# Design review: a minibinder for peptidase A31

The starting design is a 66-residue helical minibinder that sets its first and third helices against peptidase A31, a hydrogen uptake protein. All structures here are computed, and every change in binding is a prediction rather than a measurement.

Target sequence: MKITVLGIGNILLKDEGVGVRVVEHLKKYNLPKEVELIDGGTATASLFPIFTETDHLIVIDAVKGKMSPGTIYQLGLNDLMPTKKASISLHDLGLLEALDMAKKIGKSPRSVVIFGIEPKEIDWGMELTPEINQKLPEIIRLVTEKIEEFLNS

Starting binder sequence: SRREYIRALANAYEMAKYALRYEGISAEEAREILRDSLAFVQERFGEDDPPVIREVLEAFRRLVEQ

The two are predicted to dock like this:
């Protein structure tokens, strides 16, 4: 069993880097050996080989879902498609392309869970806003709880 | 647009980071890739933003020193 925790985002654009920052913090944890932490940055097209070898994929990314900043979404791939009523989109189409390619060759992960974080500010800057930074413990708890859920399933 | 330009600069940083961490190149080689990528982005977009470029280079310098 292989559980991949993938942080996505651009750390030079404030809260857009939240996924990468969560993975950076998780490296300090004593996680089970089944867990692989990946800083995917914005190079999501390069992630295709990883998806073909992963049983459970956990993605952390900034997601604009029109809720208050700091809102944490738990999403599946189907929730990322545009709708007239609730448009939730990843800003990085390369992830979806890589997952689609893995699916086409019959090697997609058994499950994909996306923790989307509503940003406060996306603009040039090397630090999370204080509001999003304060959410890191909760995001980490949700991720670690999901890891344990997969290990016990 | 300026948002696209800024994102392209940030992506150049991330590509150099990926190369340094996963492709087994030296820090000097990764810096050269970054500088070349930044110059390409500036020329492609027809924009020059020296403070932002300096911040990208400084961020990469810190990354290498970890």
């Amino acid at each position: 069993m292989k559980i991949t925790v993938l942080g996505i985002g651009n750390i030079l654009l404030k809260d857009e880097g939240v996924g990468v920052r969560v993975v950076e913090h998780l490296k300090k944890y004593n996680l089970p050996k089944e867990v692989e932490l990946i800083d995917g940055g914005t190079a999501t097209a390069s992630l295709f080989p990883i998806f073909t070898e992963t049983d459970h994929l956990i993605v952390i990314d900034a997601v604009k879902g029109k809720m208050s900043p700091g809102t944490i979404y738990q999403l599946g791939l189907n929730d990322l498609m545009p709708t007239k009523k609730a448009s939730i989109s990843l800003h990085d189409l390369g992830l979806l392309e890589a997952l689609d390619m893995a699916k086409k060759i019959g090697k997609s992960p058994r499950s994909v869970v996306i923790f989307g974080i509503e940003p406060k500010e996306i603009d040039w800057g090397m630090e999370l806003t204080p509001e999003i930074n304060q959410k890191l413990p909760e995001i980490i708890r949700l991720v670690t709880e999901k890891i344990e859920e997969f290990l016990n399933s | 647009s300026r948002r696209e330009y800024i994102r392209a600069l940030a992506n150049a940083y991330e590509m150099a980071k990926y190369a340094l961490r996963y492709e087994g190149i030296s820090a000097e080689e990764a810096r050269e890739i970054l500088r070349d990528s930044l110059a390409f982005v500036q020329e492609r977009f027809g924009e020059d933003d020296p403070p932002v470029i300096r911040e990208v280079l400084e961020a990469f310098r810190r990354l290498v020193e970890q």

Along the binder's helix 1, Ala10 and Tyr13 cover the target loop bearing Ile11 and Leu12, while Glu14 and Tyr18 meet the target's Thr42 and Ser46. Binder Arg7 forms a salt bridge with target Glu16, and binder Lys17 and Arg21 pair with target Asp39. The target's Trp124 lies against the binder's Ile6 and, from helix 3, Val52, Glu55 and Val56.

Each trial mutates the parent, meaning the best design so far, and is compared with it.

## Helix 1 and its charged partners

Trial 1 changes Lys17 to Leu and Val52 to Ser, replacing a salt-bridge partner of target Asp39 and a nonpolar neighbor of target Trp124. The variant ranks worse, and its position on the target is uncertain. Leucine cannot pair with a carboxylate and serine offers an indole little nonpolar surface, so either could be responsible.

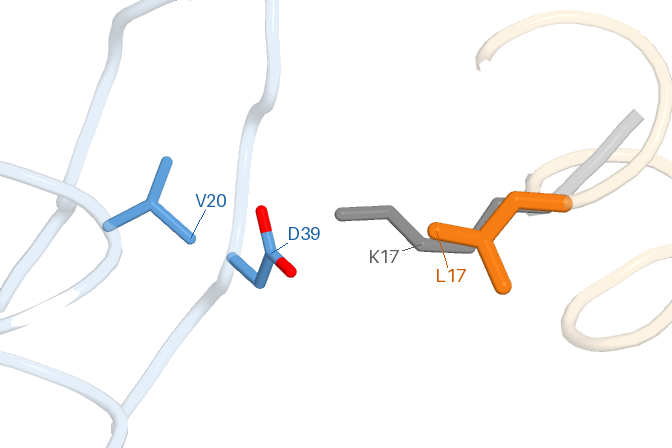
Lys17 to Leu near target Val20 and Asp39, with the old side chain gray, the new one orange and target residues blue. Throughout, dashed lines are the polar contacts of just the one model drawn; the discussion ignores those that don't recur across predictions.

Trial 2 combines Arg7 to Lys with Lys17 to Ile, at the salt bridges to target Glu16 and Asp39 respectively. Predicted affinity falls, and no reliable binding mode emerges. Lysine keeps the charge at position 7, whereas isoleucine removes it at 17, making the latter the likelier suspect.

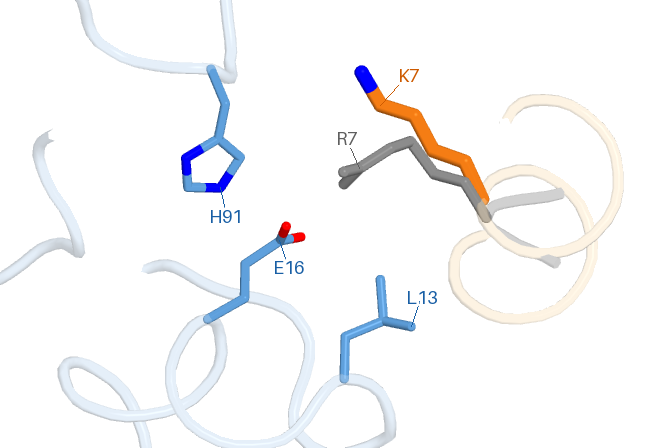
Arg7 to Lys near target Leu13, Glu16 and His91, with the variant laid onto the parent's pose.

In trial 3, the mutations are Ile6 to Phe and Glu14 to Phe. Ile6 rests against target Trp124, and Glu14 meets target Thr42 close to the like charge of Asp39. The pair is predicted to impair binding and leaves the docking unresolved. Any relief of charge repulsion may be outweighed by the difficulty of fitting the rings.

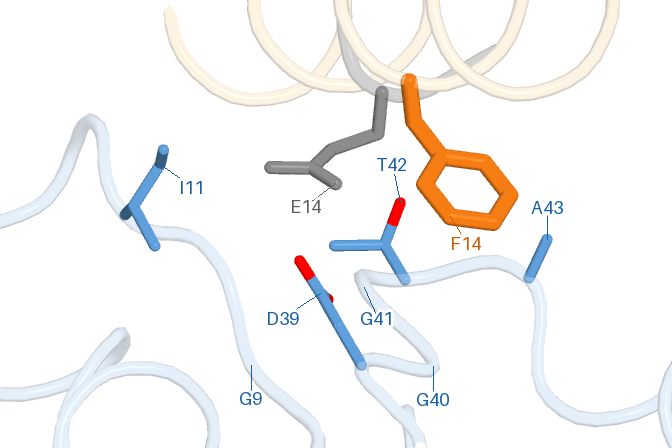
Glu14 to Phe beside target Gly9, Ile11 and Asp39 through Ala43.

Trial 4 takes Tyr18 to Phe and Tyr22 to Glu. The first tyrosine contacts target Ser46, and the second only grazes target Asp39. This design is predicted to bind more weakly, with no dependable placement. A new negative charge near Asp39 is a plausible cause, though the two mutations are not separated.

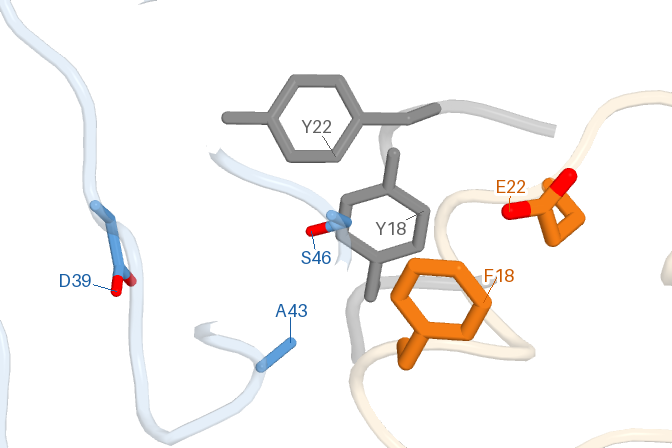
Tyr18 to Phe and Tyr22 to Glu, with target Asp39, Ala43 and Ser46.

## Helix 3 and its neighbors on helix 1

Trial 5 changes Arg21 to Gln and Glu55 to Gln. Arg21 pairs with target Asp39 but also approaches the positive Lys27 of the target, while Glu55 lies against target Trp124 and hydrogen-bonds to it. The mutations are predicted to be tolerated: the ranking is about level, and the parent stays. Gln55 keeps both interactions, so charge seems unnecessary there. Gln21 only brushes Asp39, perhaps trading a lost attraction for a lost repulsion.

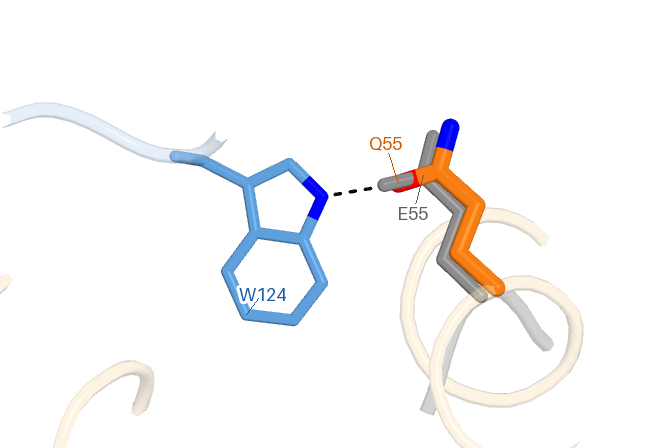
Glu55 to Gln beside target Trp124.

Trial 6 pairs Glu14 to Arg, at the contact with target Thr42 near Asp39, with Glu55 to Asp, at the hydrogen bond to target Trp124. Predicted affinity falls sharply, and the complex cannot be modelled with confidence. Arginine might seem a natural partner for Asp39, but it may be too long for this spot, and aspartate may be too short to reach the tryptophan.

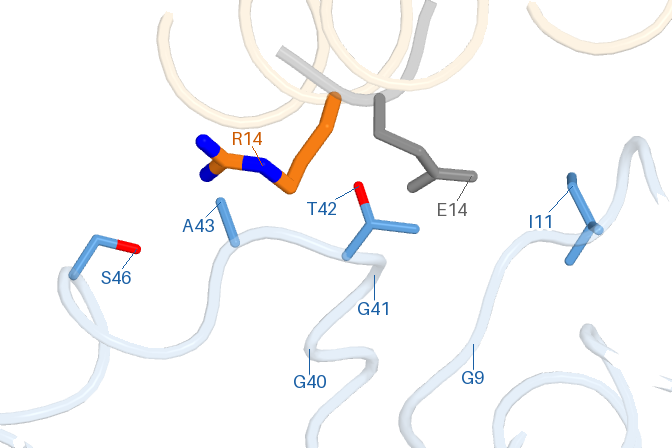
Glu14 to Arg near target Gly9, Ile11, Gly40 through Ala43, and Ser46.

Trial 7 introduces Ala10 to Arg and Ala59 to Leu. Ala10 sits against target Leu12, and Ala59 lightly touches target Leu12 and Met126. The result ranks worse and has no trustworthy pose. Both side chains grow, so crowding is a reasonable guess, particularly with a charged group beside a nonpolar patch.

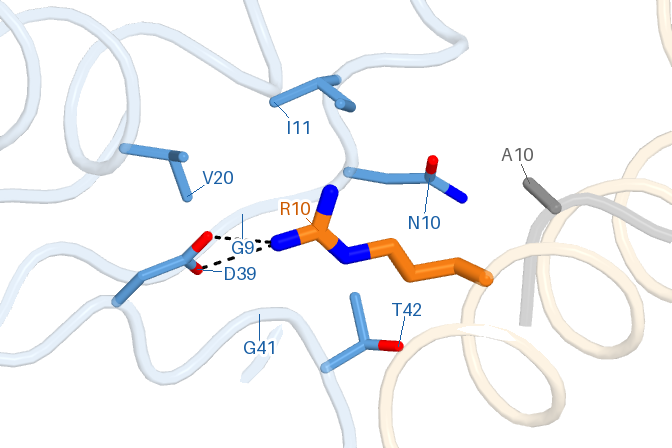
Ala10 to Arg among target Gly9, Asn10, Ile11, Val20, Asp39, Gly41 and Thr42.

Trial 8 joins Arg21 to Gln, at the residue near target Asp39 and Lys27, with Val52 to Phe, against target Trp124. The combination is predicted to improve binding and becomes the parent. Gln21 again makes only glancing contact with Asp39. Phe52 lies against Trp124, which the binder's Leu9 now reaches too. Since Gln21 brought no gain in trial 5, fuller coverage of the indole is the likelier explanation, although Phe52 is not tested alone.

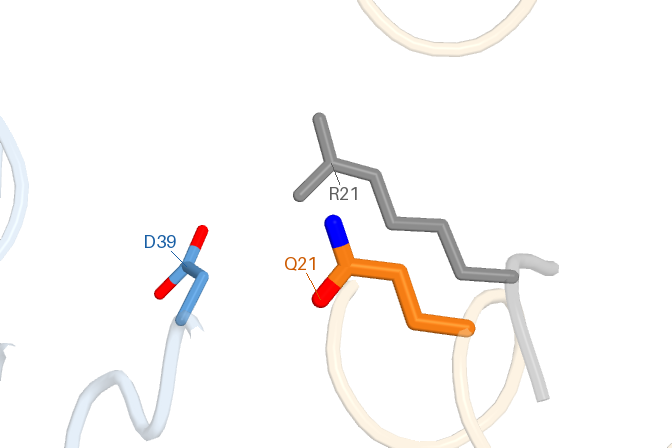
Arg21 to Gln beside target Asp39.

Trial 9 changes Ala10 to Ser and Glu55 to Arg. In this parent, Ala10 contacts target Leu12 and Leu13, and Glu55 retains its hydrogen bond to target Trp124. The variant ranks far worse, with its binding mode in doubt. A hydroxyl may suit the leucines poorly, and arginine's side chain cannot accept a hydrogen bond as glutamate's can.

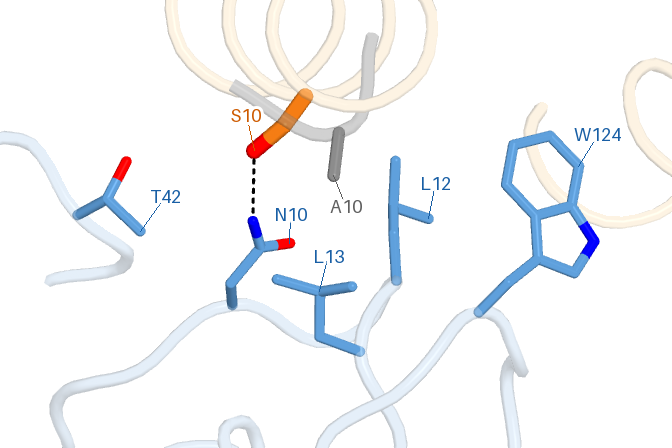
Ala10 to Ser near target Asn10, Leu12, Leu13, Thr42 and Trp124.

In trial 10, the mutations are Gln21 to Asn, at the edge of target Asp39, and Glu55 to Lys, at the hydrogen bond to target Trp124. They are predicted to be damaging. Asn21 remains marginal, but Lys55 has no lasting contact with the target, and binder Leu9 loses Trp124 as well. This points to position 55, which seems to need an acceptor of suitable length.

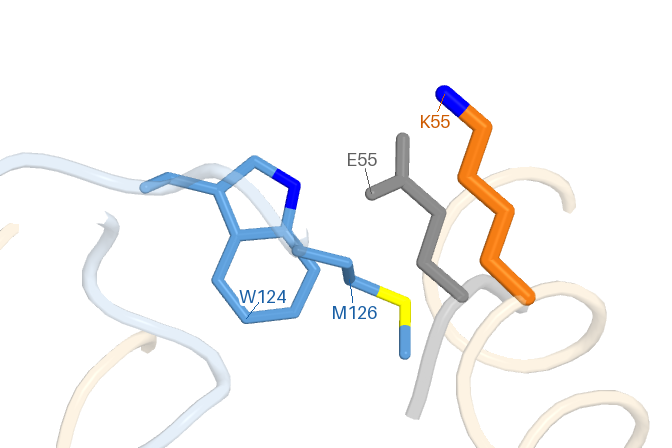
Glu55 to Lys near target Trp124 and Met126.

## The periphery and the contacts around Asn10 and Asp39 of the target

Trial 11 changes Asp48 to Asn, in a loop, and Arg62 to Ala, in helix 3. Neither original residue touches the target consistently. Predicted affinity drops steeply, and the pose becomes unreliable. The interface contacts do not explain this; the charges might support the binder's own fold.

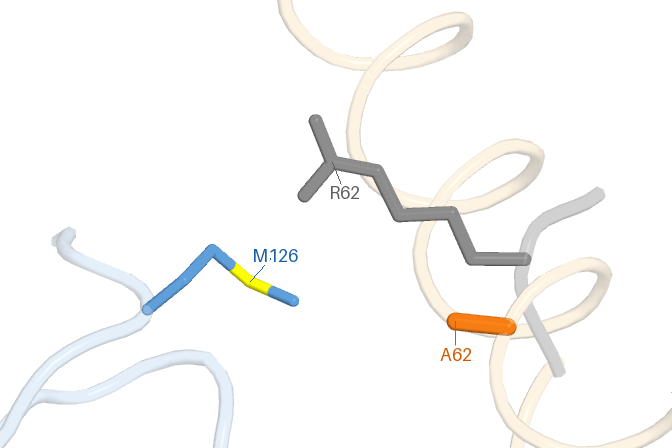
Arg62 to Ala, with target Met126.

Trial 12 tests Lys17 to Arg and Tyr22 to Glu. Lys17 forms its salt bridge with target Asp39, and Tyr22 now hydrogen-bonds to that residue's backbone. The design is predicted to bind much more weakly and finds no convincing placement. Glu22 again brings an acid toward Asp39, and arginine may fit less well than lysine despite its matching charge.

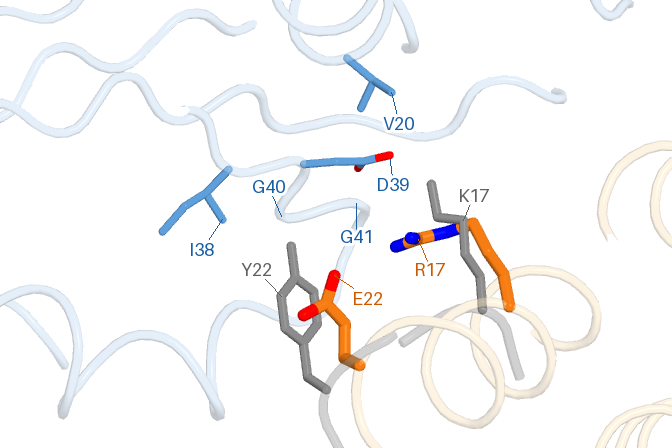
Lys17 to Arg and Tyr22 to Glu, with target Val20 and Ile38 through Gly41.

Trial 13 combines Ala10 to Ile, against target Leu12 and Leu13, with Tyr22 to Phe, at the hydrogen bond to the backbone of target Asp39. It ranks far worse, and the docking is uncertain. Both replacements are nonpolar, but branched isoleucine may not fit where alanine does, and phenylalanine lacks the bonding hydroxyl.

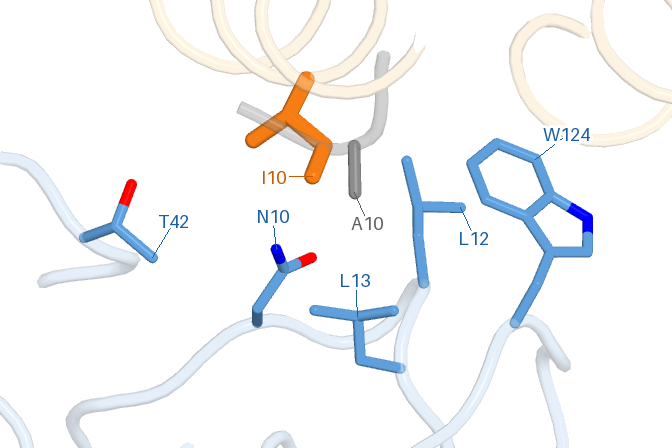
Ala10 to Ile near target Asn10, Leu12, Leu13, Thr42 and Trp124.

Trial 14 changes Gln42 to Asn in helix 2 and Pro51 to Arg in helix 3, both without persistent target contacts. The pair is predicted to be advantageous and is carried forward. Neither new residue engages the target steadily, so the contacts offer no explanation. An indirect effect is possible, since position 51 adjoins the binder's Phe52.

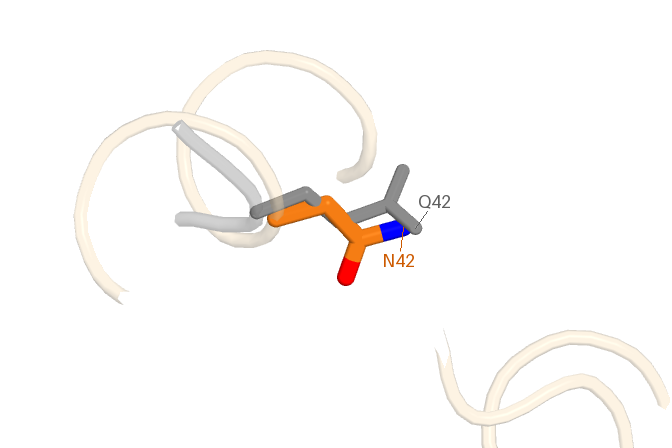
Gln42 to Asn, with no target residue close enough to be drawn.

Trial 15 makes Asn11 to Ser and Arg31 to Leu. Binder Asn11 hydrogen-bonds to target Asn10, while Arg31 has no regular partner on the target. Predicted affinity falls. Neither replacement holds a target contact, and binder Glu14 loses a hydrogen bond to the backbone of target Ile11. Serine is probably too short to sustain this polar network, though Leu31 may also contribute.

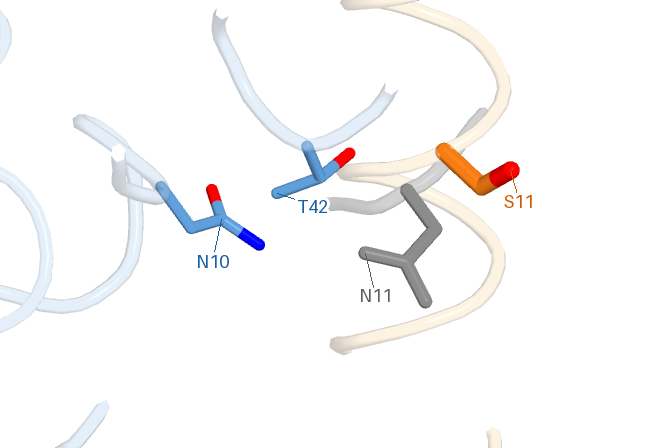
Asn11 to Ser near target Asn10 and Thr42.

Trial 16 changes Arg7 to His and Ala10 to Tyr. Arg7 lies along target Leu13 and pairs with Glu16; Ala10 meets target Leu12 and Leu13 and makes a backbone hydrogen bond to Asn10. The mutations are predicted to impair binding severely, leaving no credible pose. Shorter, mostly neutral histidine is a poor salt-bridge partner, and tyrosine probably needs more room than this close approach allows.

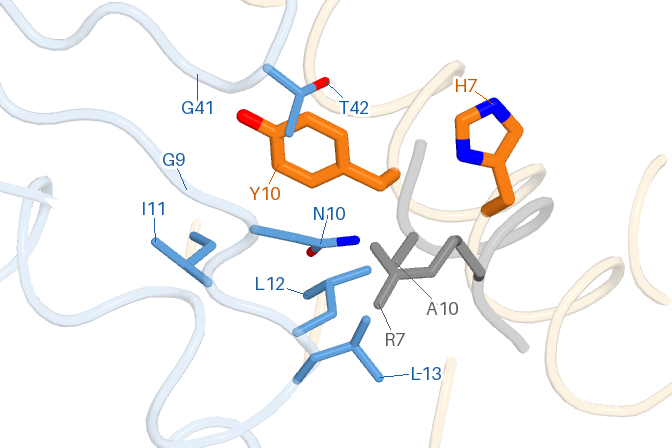
Ala10 to Tyr and Arg7 to His, with target Gly9 through Leu13, Gly41 and Thr42.

## The aromatic end of helix 1

Trial 17 pairs Tyr18 to Phe with Glu55 to Gln. Tyr18 rests on target Ala43 and Ser46, and Glu55 hydrogen-bonds to target Trp124. The variant is predicted to bind far more tightly and becomes the parent. Phe18 adds contact with target Gly40, and Gln55 lies against Trp124 while keeping the hydrogen bond. Binder Met15 and Tyr22 also gain contact with target Ala43 and Ile38, respectively.

Removing the hydroxyl may let helix 1 settle closer, although the credit cannot be divided between the mutations. The result also strengthens the suspicion that Glu22 caused the loss in trial 4.

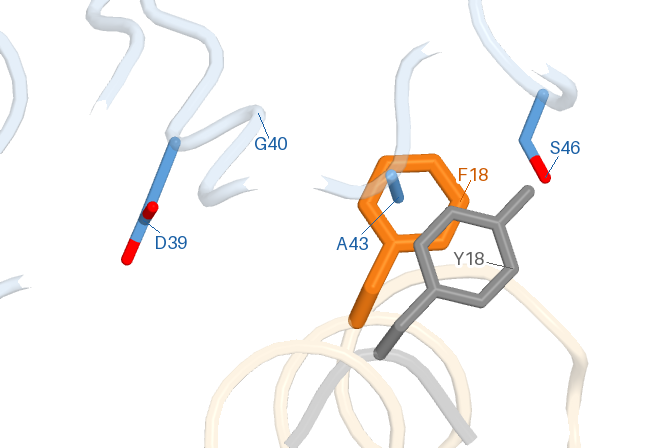
Tyr18 to Phe beside target Asp39, Gly40, Ala43 and Ser46.

Trial 18 changes Asn11 to Glu, at the hydrogen bond to target Asn10, and Phe18 to Tyr, over target Gly40, Ala43 and Ser46. It ranks worse. Glu11 touches and hydrogen-bonds to target Thr42 instead, and Tyr18 loses Gly40. Binder Met15 leaves target Ala43, and binder Glu14 loses both its bond to the target's Ile11 backbone and its proximity to Asp39. The pattern fits a less snug helix, with either mutation possibly contributing.

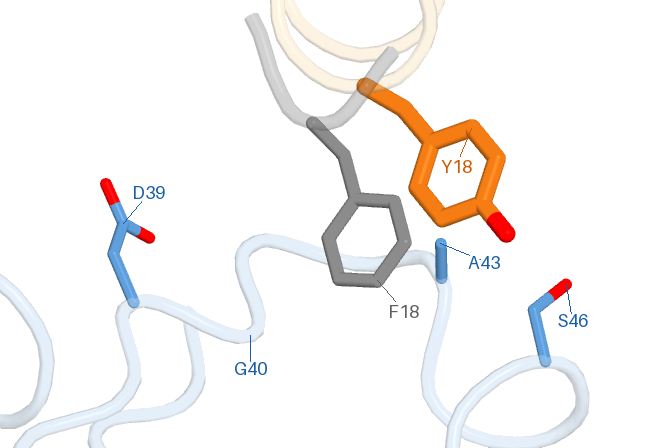
Phe18 to Tyr beside target Asp39, Gly40, Ala43 and Ser46.

Trial 19 takes Tyr22 to Phe and Leu63 to His. Tyr22 contacts target Ile38 and hydrogen-bonds to the Asp39 backbone; Leu63 has no stable target contact. Predicted affinity falls. Phe22 keeps Ile38 and reaches target Ile50, and binder Gln21 picks up a bond to the Asp39 backbone, but binder Phe18 loses target Gly40. The tyrosine hydroxyl may help position this end of the helix. His63 makes no steady contact either, though it could affect the fold.

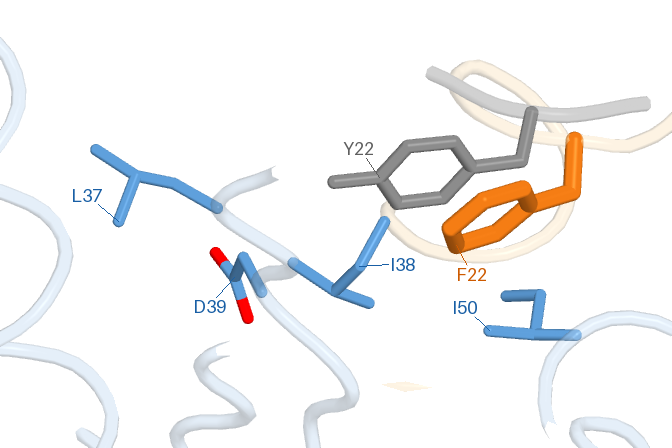
Tyr22 to Phe near target Leu37, Ile38, Asp39 and Ile50.

## The interface as a whole

The best design comes from trial 17. It ranks far better than the start, and its interface is predicted with confidence. It carries Arg21 to Gln, Val52 to Phe, Gln42 to Asn, Pro51 to Arg, Tyr18 to Phe and Glu55 to Gln.

Best binder sequence: SRREYIRALANAYEMAKFALQYEGISAEEAREILRDSLAFVNERFGEDDPRFIRQVLEAFRRLVEQ

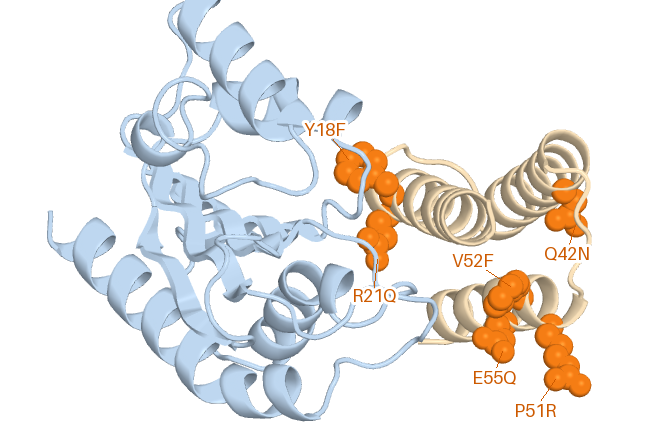
The whole final complex, with the target pale blue, the binder pale orange and side chains that differ from the start as orange spheres.

The predictions favor enclosing target Trp124 with nonpolar side chains, here the binder's Ile6, Leu9, Phe52 and Val56, plus a hydrogen-bond acceptor of glutamine's length at 55. Over the target's Leu12 and Leu13, they favor alanine at binder position 10. Over the target's Gly40, Ala43 and Ser46, they favor phenylalanine at 18, with Met15 alongside.

The favored polar anchors are binder Arg7 to target Glu16, Lys17 to target Asp39, Asn11 to target Asn10, and Glu14 and Tyr22 to the target backbone at Ile11 and Asp39. The salt bridge from position 21 appears dispensable. Binder Arg2 and Arg3 also reach target Asp123 and the Ile122 backbone, but their importance is untested.

Because all mutations come in pairs, the cautions apply to positions only by inference. The predictions argue against bulk or polarity at 10, large side chains at 14, replacing Lys17, an acid or a missing hydroxyl at 22, and a shorter or positive side chain at 55. They also favor keeping Asp48 and Arg62, even though neither touches the target steadily.